# Minibinder variants against a DUF2846 domain-containing protein

A loop valine, exposed between two other hydrophobic residues, marks the binding site on this DUF2846 domain-containing protein from Flavobacteriales. The binder is a helical miniprotein of 69 residues. All structures and binding effects here are predictions and may be mistaken.

Target: MRNVKKLIFFTSLLLLLTSCASTKQYVKFAGAQSNSETKAQIYVLRPSSFGSAIKMNIYQDDKIIGKLGPNSYLSWDVDASIGEFRIISVAENSDILTIKPVAGKTYYIKQKVKLGVVIARTELELIGKIEAEEMLRRLKKPKSNYAE

Starting binder: SELVERLLDYFVEEFAEIAFEAVEEENGGKGRPKTRLEREAFREMLRDALAANPQFRAFLEALARALQQ

Folding the sequences together gives this model.
């Protein structure tokens, strides 16, 4: 029974890794927005094509922002007045990044997707503007969020 | 088919439990999805990925046929 479960798990994992995602529902990065007196801007970037069939929910606290697929990013604004909030990515594990938003500031988060036991794991890392903009030129944004 | 959907739900539940147990064992539970909402989000992700895989769908359909004989 343990060996049968491991075989099914391994086979399913291999099959999931071979899928490709369509790009028709996405747009390219056109540059960061201008500064705002009241809002901070958030980017979450998934720069790898690994796990093409896998989209992971991204949350701001308890609110779903969208699903993040391979070679893509999400972006949104946050009122700086809300105080400290959490960005959460969920896979087999959950990872959390806490942000204290400053009006006019842009925050760039890299999502790493790693091979899990069943499917995938996630890790969030705050990165700098230069590194982020290099990635963003290669990435795409979904035309609409799935969970709005 | 209703049986195929029930088989999909069965495998999603079994695979999710394996994944959660592995995270628990590796880090003493650190990084485990903490809330029912987070755990359901993972099950949804897994279900969508498995359902989108044509080889897995074919496996479920074959299994469903075998169970009905």
């Amino acid at each position: 029974m343990r060996n049968v479960k491991k075989l099914i798990f391994f086979t399913s994992l291999l099959l999931l890794l071979t899928s490709c995602a369509s790009t028709k529902q996405y747009v390219k990065f056109a540059g960061a927005q201008s500064n705002s007196e009241t809002k901070a801007q958030i980017y979450v970037l998934r720069p790898s094509s690994f796990g093409s069939a896998i989209k992971m929910n991204i949350y701001q606290d308890d609110k779903i922002i969208g699903k993040l697929g391979p070679n893509s990013y999400l972006s949104w604004d946050v009122d700086a007045s809300i105080g400290e909030f959490r960005i959460i990515s969920v896979a087999e594990n959950s990872d959390i990044l806490t942000i204290k938003p400053v009006a006019g500031k842009t925050y760039y988060i890299k999502q790493k997707v790693k091979l899990g036991v069943v499917i995938a794991r996630t890790e969030l890392e705050l990165i700098g503007k230069i590194e982020a903009e290099e990635m963003l030129r290669r990435l795409k944004k979904p035309k609409s969020n799935y969970a709005e | 088919s209703e049986l195929v959907e029930r088989l999909l739900d069965y495998f999603v539940e079994e695979f999710a439990e394996i994944a959660f147990e592995a995270v628990e064992e590796e880090n003493g539970g650190k990084g485990r999805p903490k809330t029912r909402l987070e755990r359901e989000a993972f099950r949804e992700m897994l279900r969508d990925a498995l359902a989108a895989n044509p080889q897995f769908r074919a496996f479920l359909e074959a299994l469903a046929r075998a169970l009905q004989q």

That valine is target V118, flanked by V117 and I119. The binder's first two helices lie against this loop, a second target loop at A91–N93 and the adjoining strands. Each mutant is made from and compared with the current lead, initially the starting binder.

## 1. F20Y/E26Q/L46Q

F20Y/E26Q/L46Q is expected to be a weaker binder. It cannot be placed reliably on the target. Binder E26 loses the charge behind its salt bridge to target R121, and a polar amide replaces L46, which lies against target V118 and I119. Either could matter, while F20 only grazes the target.

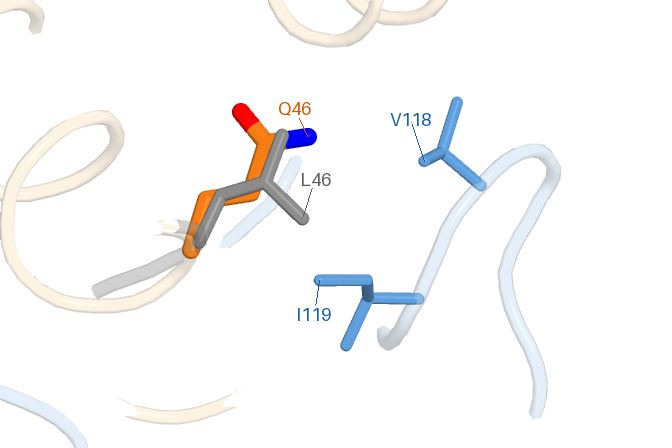
L46Q beside target V118 and I119, with the old side chain gray, the new one orange and target residues blue. The close-ups each come from a single predicted structure, whose polar contacts are dashed; a bond that most other predictions lack is treated as absent in the text.

## 2. F15Y/E44K/A49M

Weaker binding is predicted for F15Y/E44K/A49M. In helix 1, Y15 gains hydrogen bonds to target S12 and the F9 backbone, and in helix 2, M49 reaches target L16 and I119. However, K44 turns a salt bridge with target K67 into a like-charge encounter, which may outweigh these gains and its new pairing with target E148.

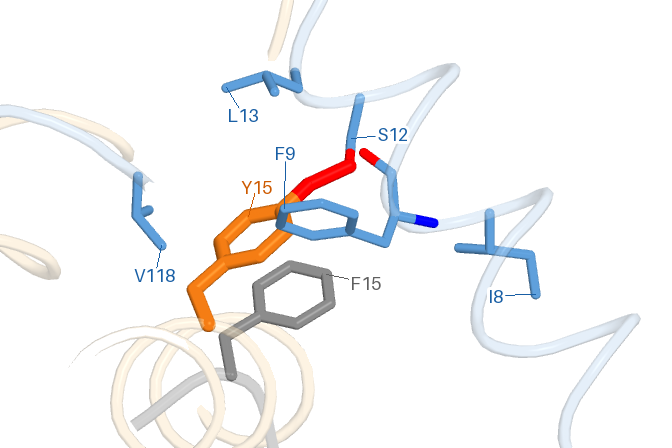
F15Y with target I8, F9, S12 and V118.

## 3. E44N/D48W

The E44N/D48W mutant is expected to bind more weakly. W48 rests against target K55, but neutral N44 gives up the K67 salt bridge and finds no lasting partner. Removing both helix 2 acids near that lysine probably costs more than the indole returns.

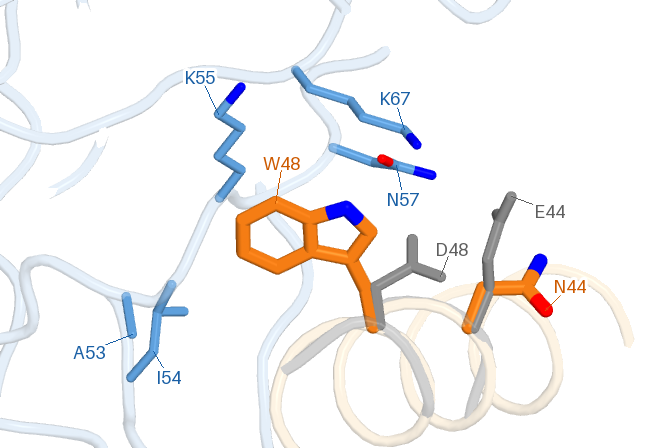
E44N/D48W near target K55, N57 and K67.

## 4. E26L

E26L alone gives a weaker predicted binder. The salt bridge to target R121 disappears and the binder shifts: L26 meets target F10, while binder F15 and I18 leave V118 for F9. The ion pair appears to hold helix 1 in register.

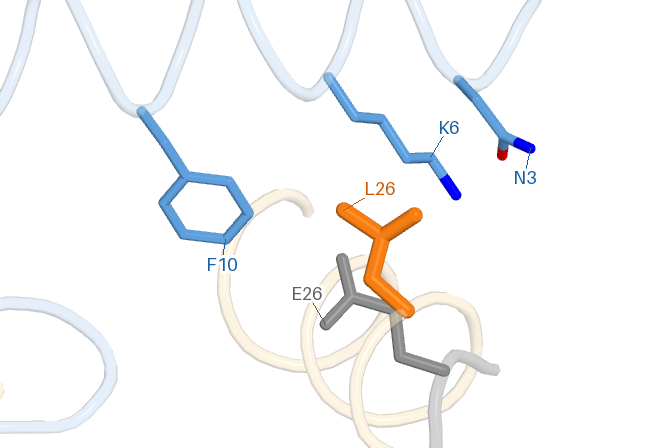
E26L near target N3, K6 and F10, with the old binder laid onto the new pose.

## 5. F42E/E44I

With F42E/E44I, expected binding weakens. No dependable binding mode emerges. In the current lead, the helix 2 ring of F42 sits against target A91, E92 and I119, an awkward place for a carboxylate. Isoleucine at 44 also cannot pair with target K67.

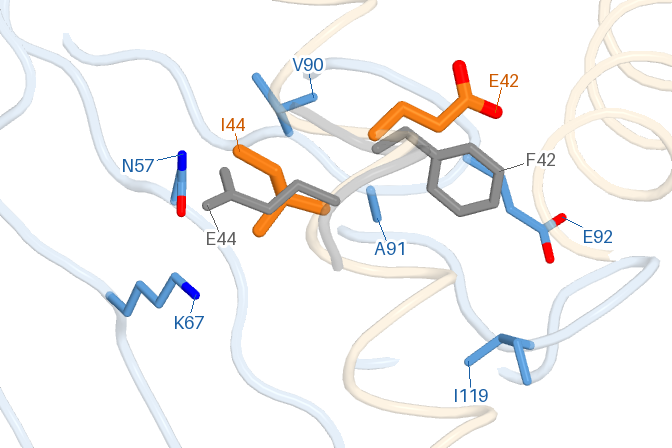
F42E/E44I with target K67, A91, E92 and I119.

## 6. E38N/A49G

E38N/A49G is expected to be a much weaker binder. Its position on the target is uncertain. Binder E38 lies along target V90 and hydrogen-bonds to S94, which the shorter asparagine may not manage. A49 makes little contact, but glycine could destabilize helix 2.

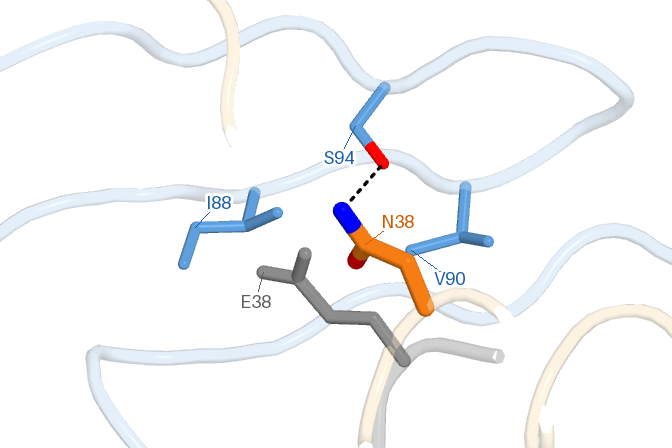
E38N with target I88, V90 and S94.

## 7. P33K/F42K/N53Y

Predicted binding falls sharply for P33K/F42K/N53Y. The complex is too uncertain to interpret. The changes replace a loop proline beside target E92 and N93, put a charge in place of the F42 ring, and enlarge a loop residue touching target L15. Their effects cannot be separated.

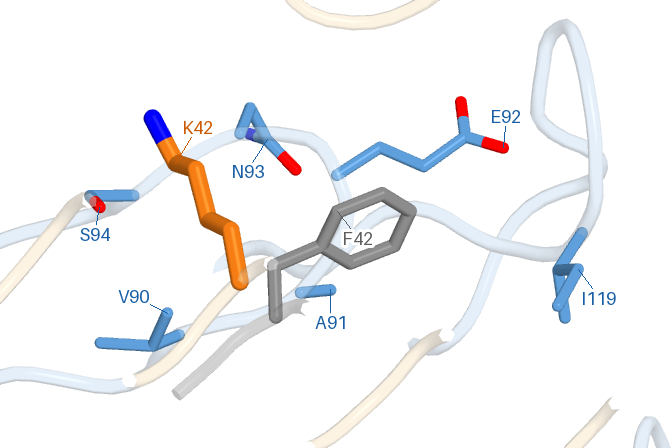
F42K near target A91, E92 and I119.

## 8. G31T/L50T/N53I

G31T/L50T/N53I is expected to bind less strongly. Binder loop position 31 loses its backbone hydrogen bond to target S94, position 53 leaves target L15, and T50, like L50, has no persistent contact. The binder also shifts, drawing I18 and A22 away from target V118 and V117, a plausible cost.

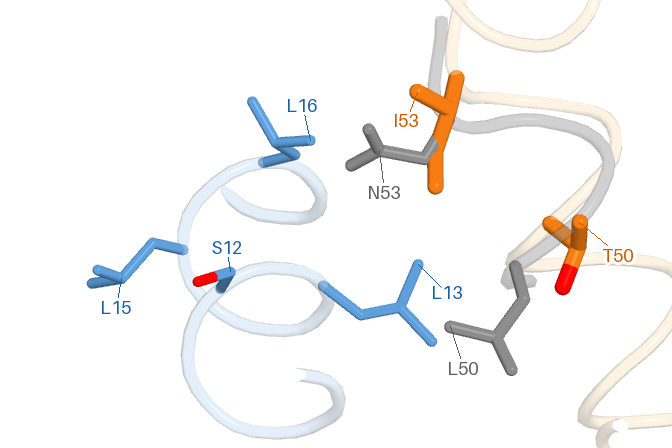
L50T/N53I near target S12, L15 and L16.

## 9. A41T

A41T is expected to be a stronger binder and becomes the current lead. Alanine at this helix 2 position only brushes target N57, Y59 and V90. Threonine fits against them and hydrogen-bonds to Y59, suggesting that a small polar branch suits this strand surface. The binder loop also exchanges its G31 and P33 contacts for a K34 hydrogen bond to the target E92 backbone, but mutants 2 and 3 do so too.

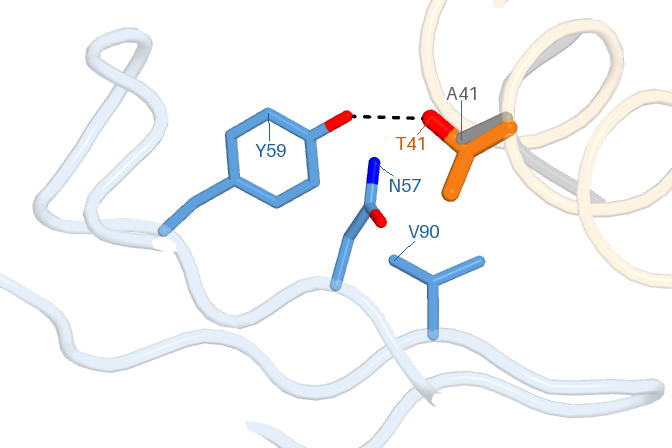
A41T with target N57, Y59 and V90.

## 10. I18A/L37F/D48E

A weaker binder is predicted from I18A/L37F/D48E. F37 keeps the contact with target Y59, and E48 keeps the K67 salt bridge that D48 forms in the current lead. Truncating I18 removes nonpolar cover from target V118, the likeliest cause, although binder T41 also loses target N57.

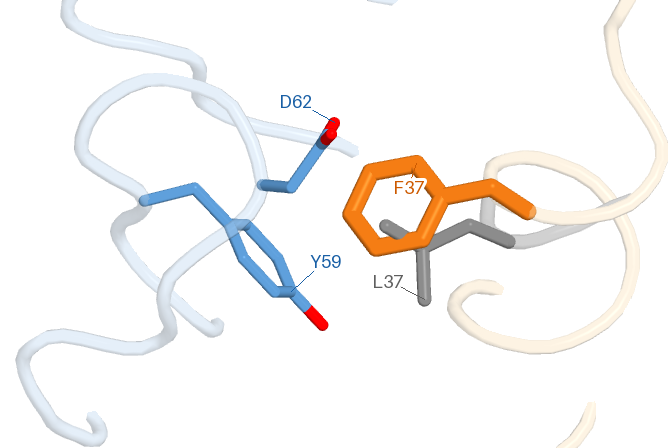
L37F near target Y59 and D62.

## 11. F15L/E26N

For F15L/E26N, the expectation is weaker binding. L15 retains target I8 and V118 but not F9 and S12, which the phenyl ring reaches. N26 forfeits the salt bridge to target R121, a loss shared with mutant 4.

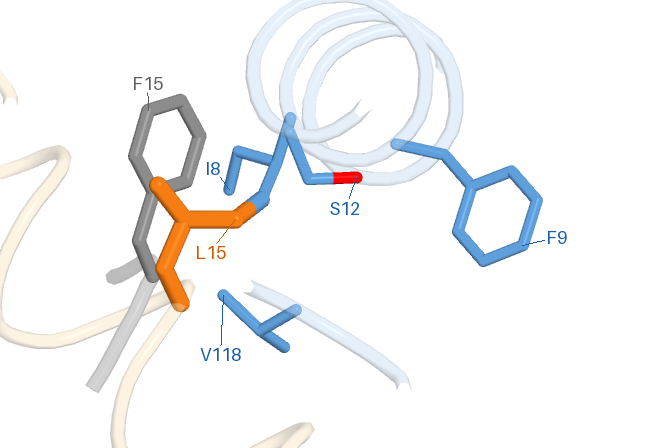
F15L with target I8, F9, S12 and V118.

## 12. F15Y/E38K

F15Y/E38K is expected to bind far more weakly. No reliable complex is obtained. Tyrosine at 15 is accommodated in mutant 2, so suspicion falls on the charge reversal at binder E38, beside target V90 and S94.

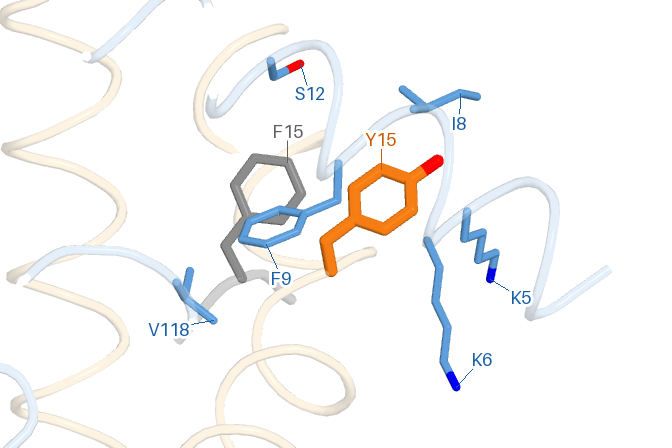
F15Y near target I8, F9, S12 and V118.

## 13. A19R/V23Y/F42M

The A19R/V23Y/F42M mutant is predicted to be a weaker binder. R19 hydrogen-bonds to the target V117 backbone, Y23 leans on V117, and M42 trades target A91 and I119 for V118. The binder moves, losing its I18, A22 and E26 contacts with target V118, V117 and R121. The larger helix 1 side chains may force this displacement.

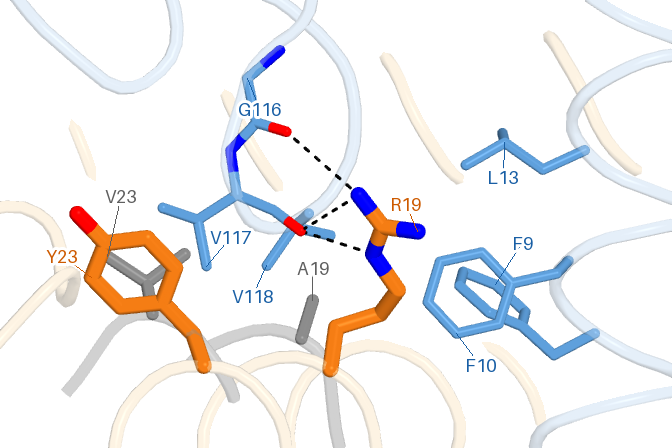
A19R/V23Y near target F9, V117 and V118, with the old binder laid onto the new pose.

## 14. A22L/R32H

Much weaker binding is expected of A22L/R32H. The binder finds no well-defined position. A22 sits directly against target V117, where leucine may be too bulky. Loop residue R32 only skims target S94 and I96, though its replacement could contribute.

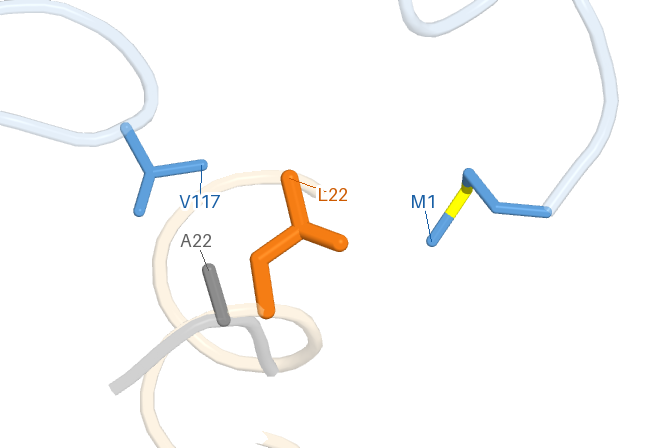
A22L beside target M1 and V117.

## 15. A22R/E26M/F42L

A22R/E26M/F42L gives a far weaker predicted binder. Its placement is unresolved. The changes put a long, charged side chain next to target V117, remove the acid facing R121, and take the aromatic ring away from A91, E92 and I119. Any of these could be responsible.

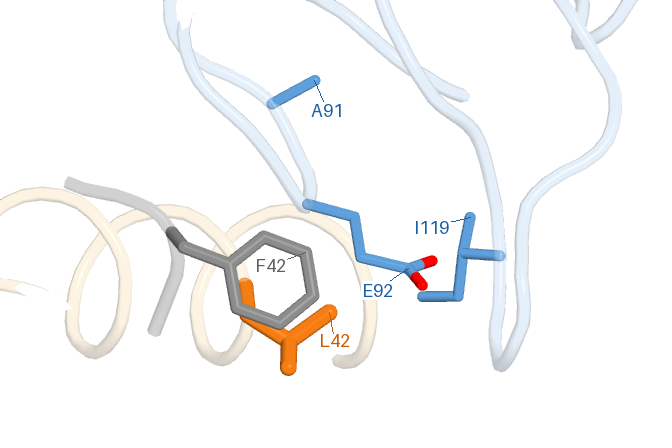
F42L with target A91, E92 and I119.

## 16. I18N/R32F/T41I

With I18N/R32F/T41I, expected binding is greatly reduced. No trustworthy interface remains to inspect. Asparagine is a poor chemical match for target V118, and I41 lacks the hydroxyl that bonds to target Y59. The effect of F32 in the binder loop is unknown.

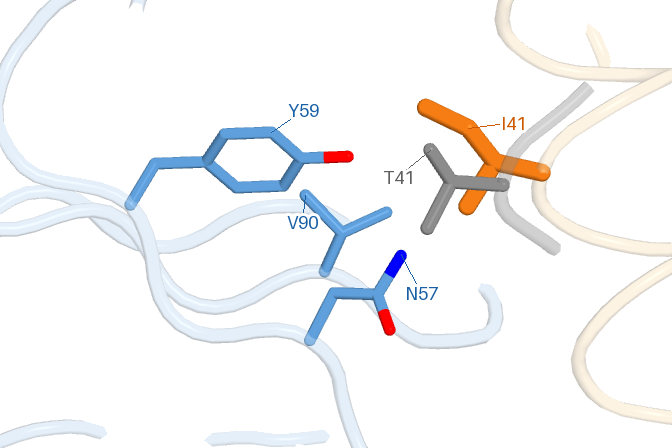
T41I with target N57, Y59 and V90.

## 17. L37F/E38H/F42I

L37F/E38H/F42I is expected to be a much weaker binder. Its docking is again uncertain. F37 preserves contact with target Y59 in mutant 10, which points instead to the loss of binder E38 by target S94, or of the F42 ring by I119.

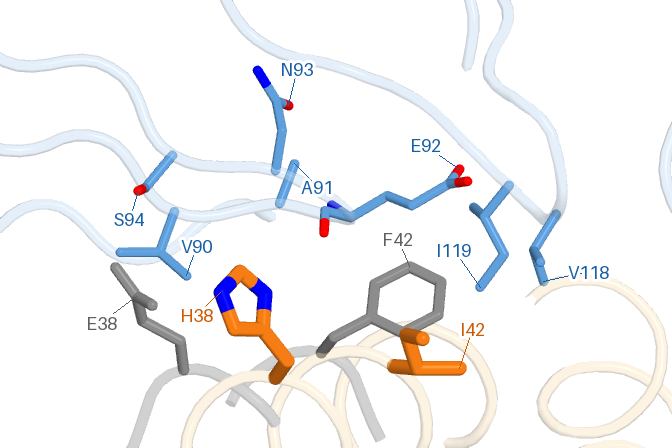
E38H/F42I near target V90, E92, S94 and I119.

## 18. F15M/D48L

Stronger binding is predicted for F15M/D48L, which becomes the current lead and retains T41. M15 touches target I8 and V118 but releases F9 and S12, as leucine does in mutant 11. L48 gives up the K67 salt bridge, and binder E38 loses its hydrogen bond to target S94, while binder V23 gains target N93. These contacts do not explain the improvement.

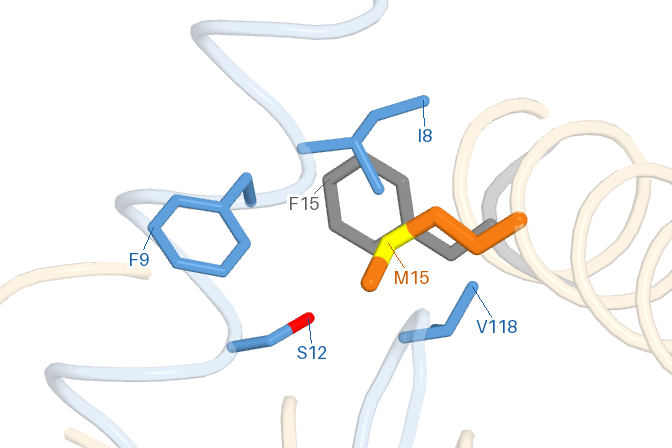
F15M with target I8, F9, S12 and V118.

## 19. K30R/T41A/M45N

K30R/T41A/M45N is expected to be a stronger binder and takes over as the current lead. In helix 2, M45 makes nonpolar contact with target I54 and A91. N45 keeps I54 and hydrogen-bonds to target N57, K67 and the K55 backbone. An amide both donates and accepts hydrogen bonds, and this network may more than repay the Y59 bond lost as T41 reverts to alanine. R30, like K30, stays clear of the target. None of these changes is tested alone.

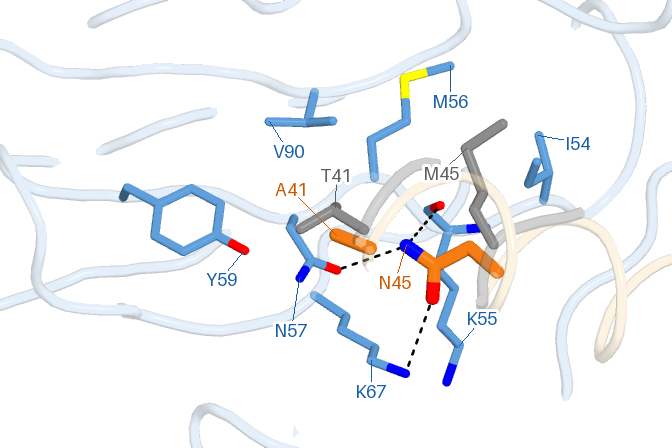
T41A/M45N with target I54, K55, N57, Y59 and K67.

## Final design and target preferences

Mutant 19 is the best design overall and is expected to be a much stronger binder than the start, with a confidently modelled interface. It carries F15M/K30R/M45N/D48L.

Final binder: SELVERLLDYFVEEMAEIAFEAVEEENGGRGRPKTRLEREAFRENLRLALAANPQFRAFLEALARALQQ

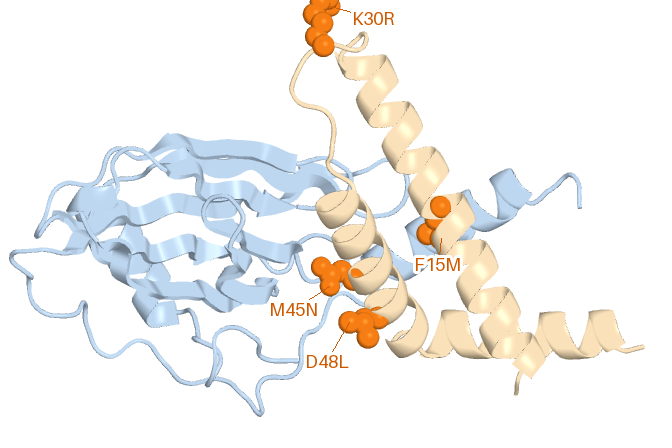
The final complex, with the target pale blue, the binder pale orange and side chains that differ from the start as orange spheres.

The predictions favor nonpolar cover for the target's V117–I119 loop, supplied by binder M15, I18 and L46, with small residues at 19 and 22. Binder F42 bridges target I54, A91, E92 and I119, and every mutant replacing it is predicted to be weaker. Binder F11, L50, F56 and F59 add hydrophobic contact along the target's L7–L15 helix.

Around this core, the predictions favor binder E26 opposite target R121, E44 opposite K67, E38 beside V90 and S94, and an amide at 45 facing K55, N57 and K67. Position 41 accepts alanine or threonine, depending on context, and the acid at 48 appears dispensable.

The changes to avoid are removal of the acids at 26, 38 and 44, bulk at 19 and 22, loss of the ring at 42, and polar residues at 18 and 46. Only the preferences for E26 and, in the starting context, T41 rest on single changes; the rest are inferred from combined changes and modelled contacts.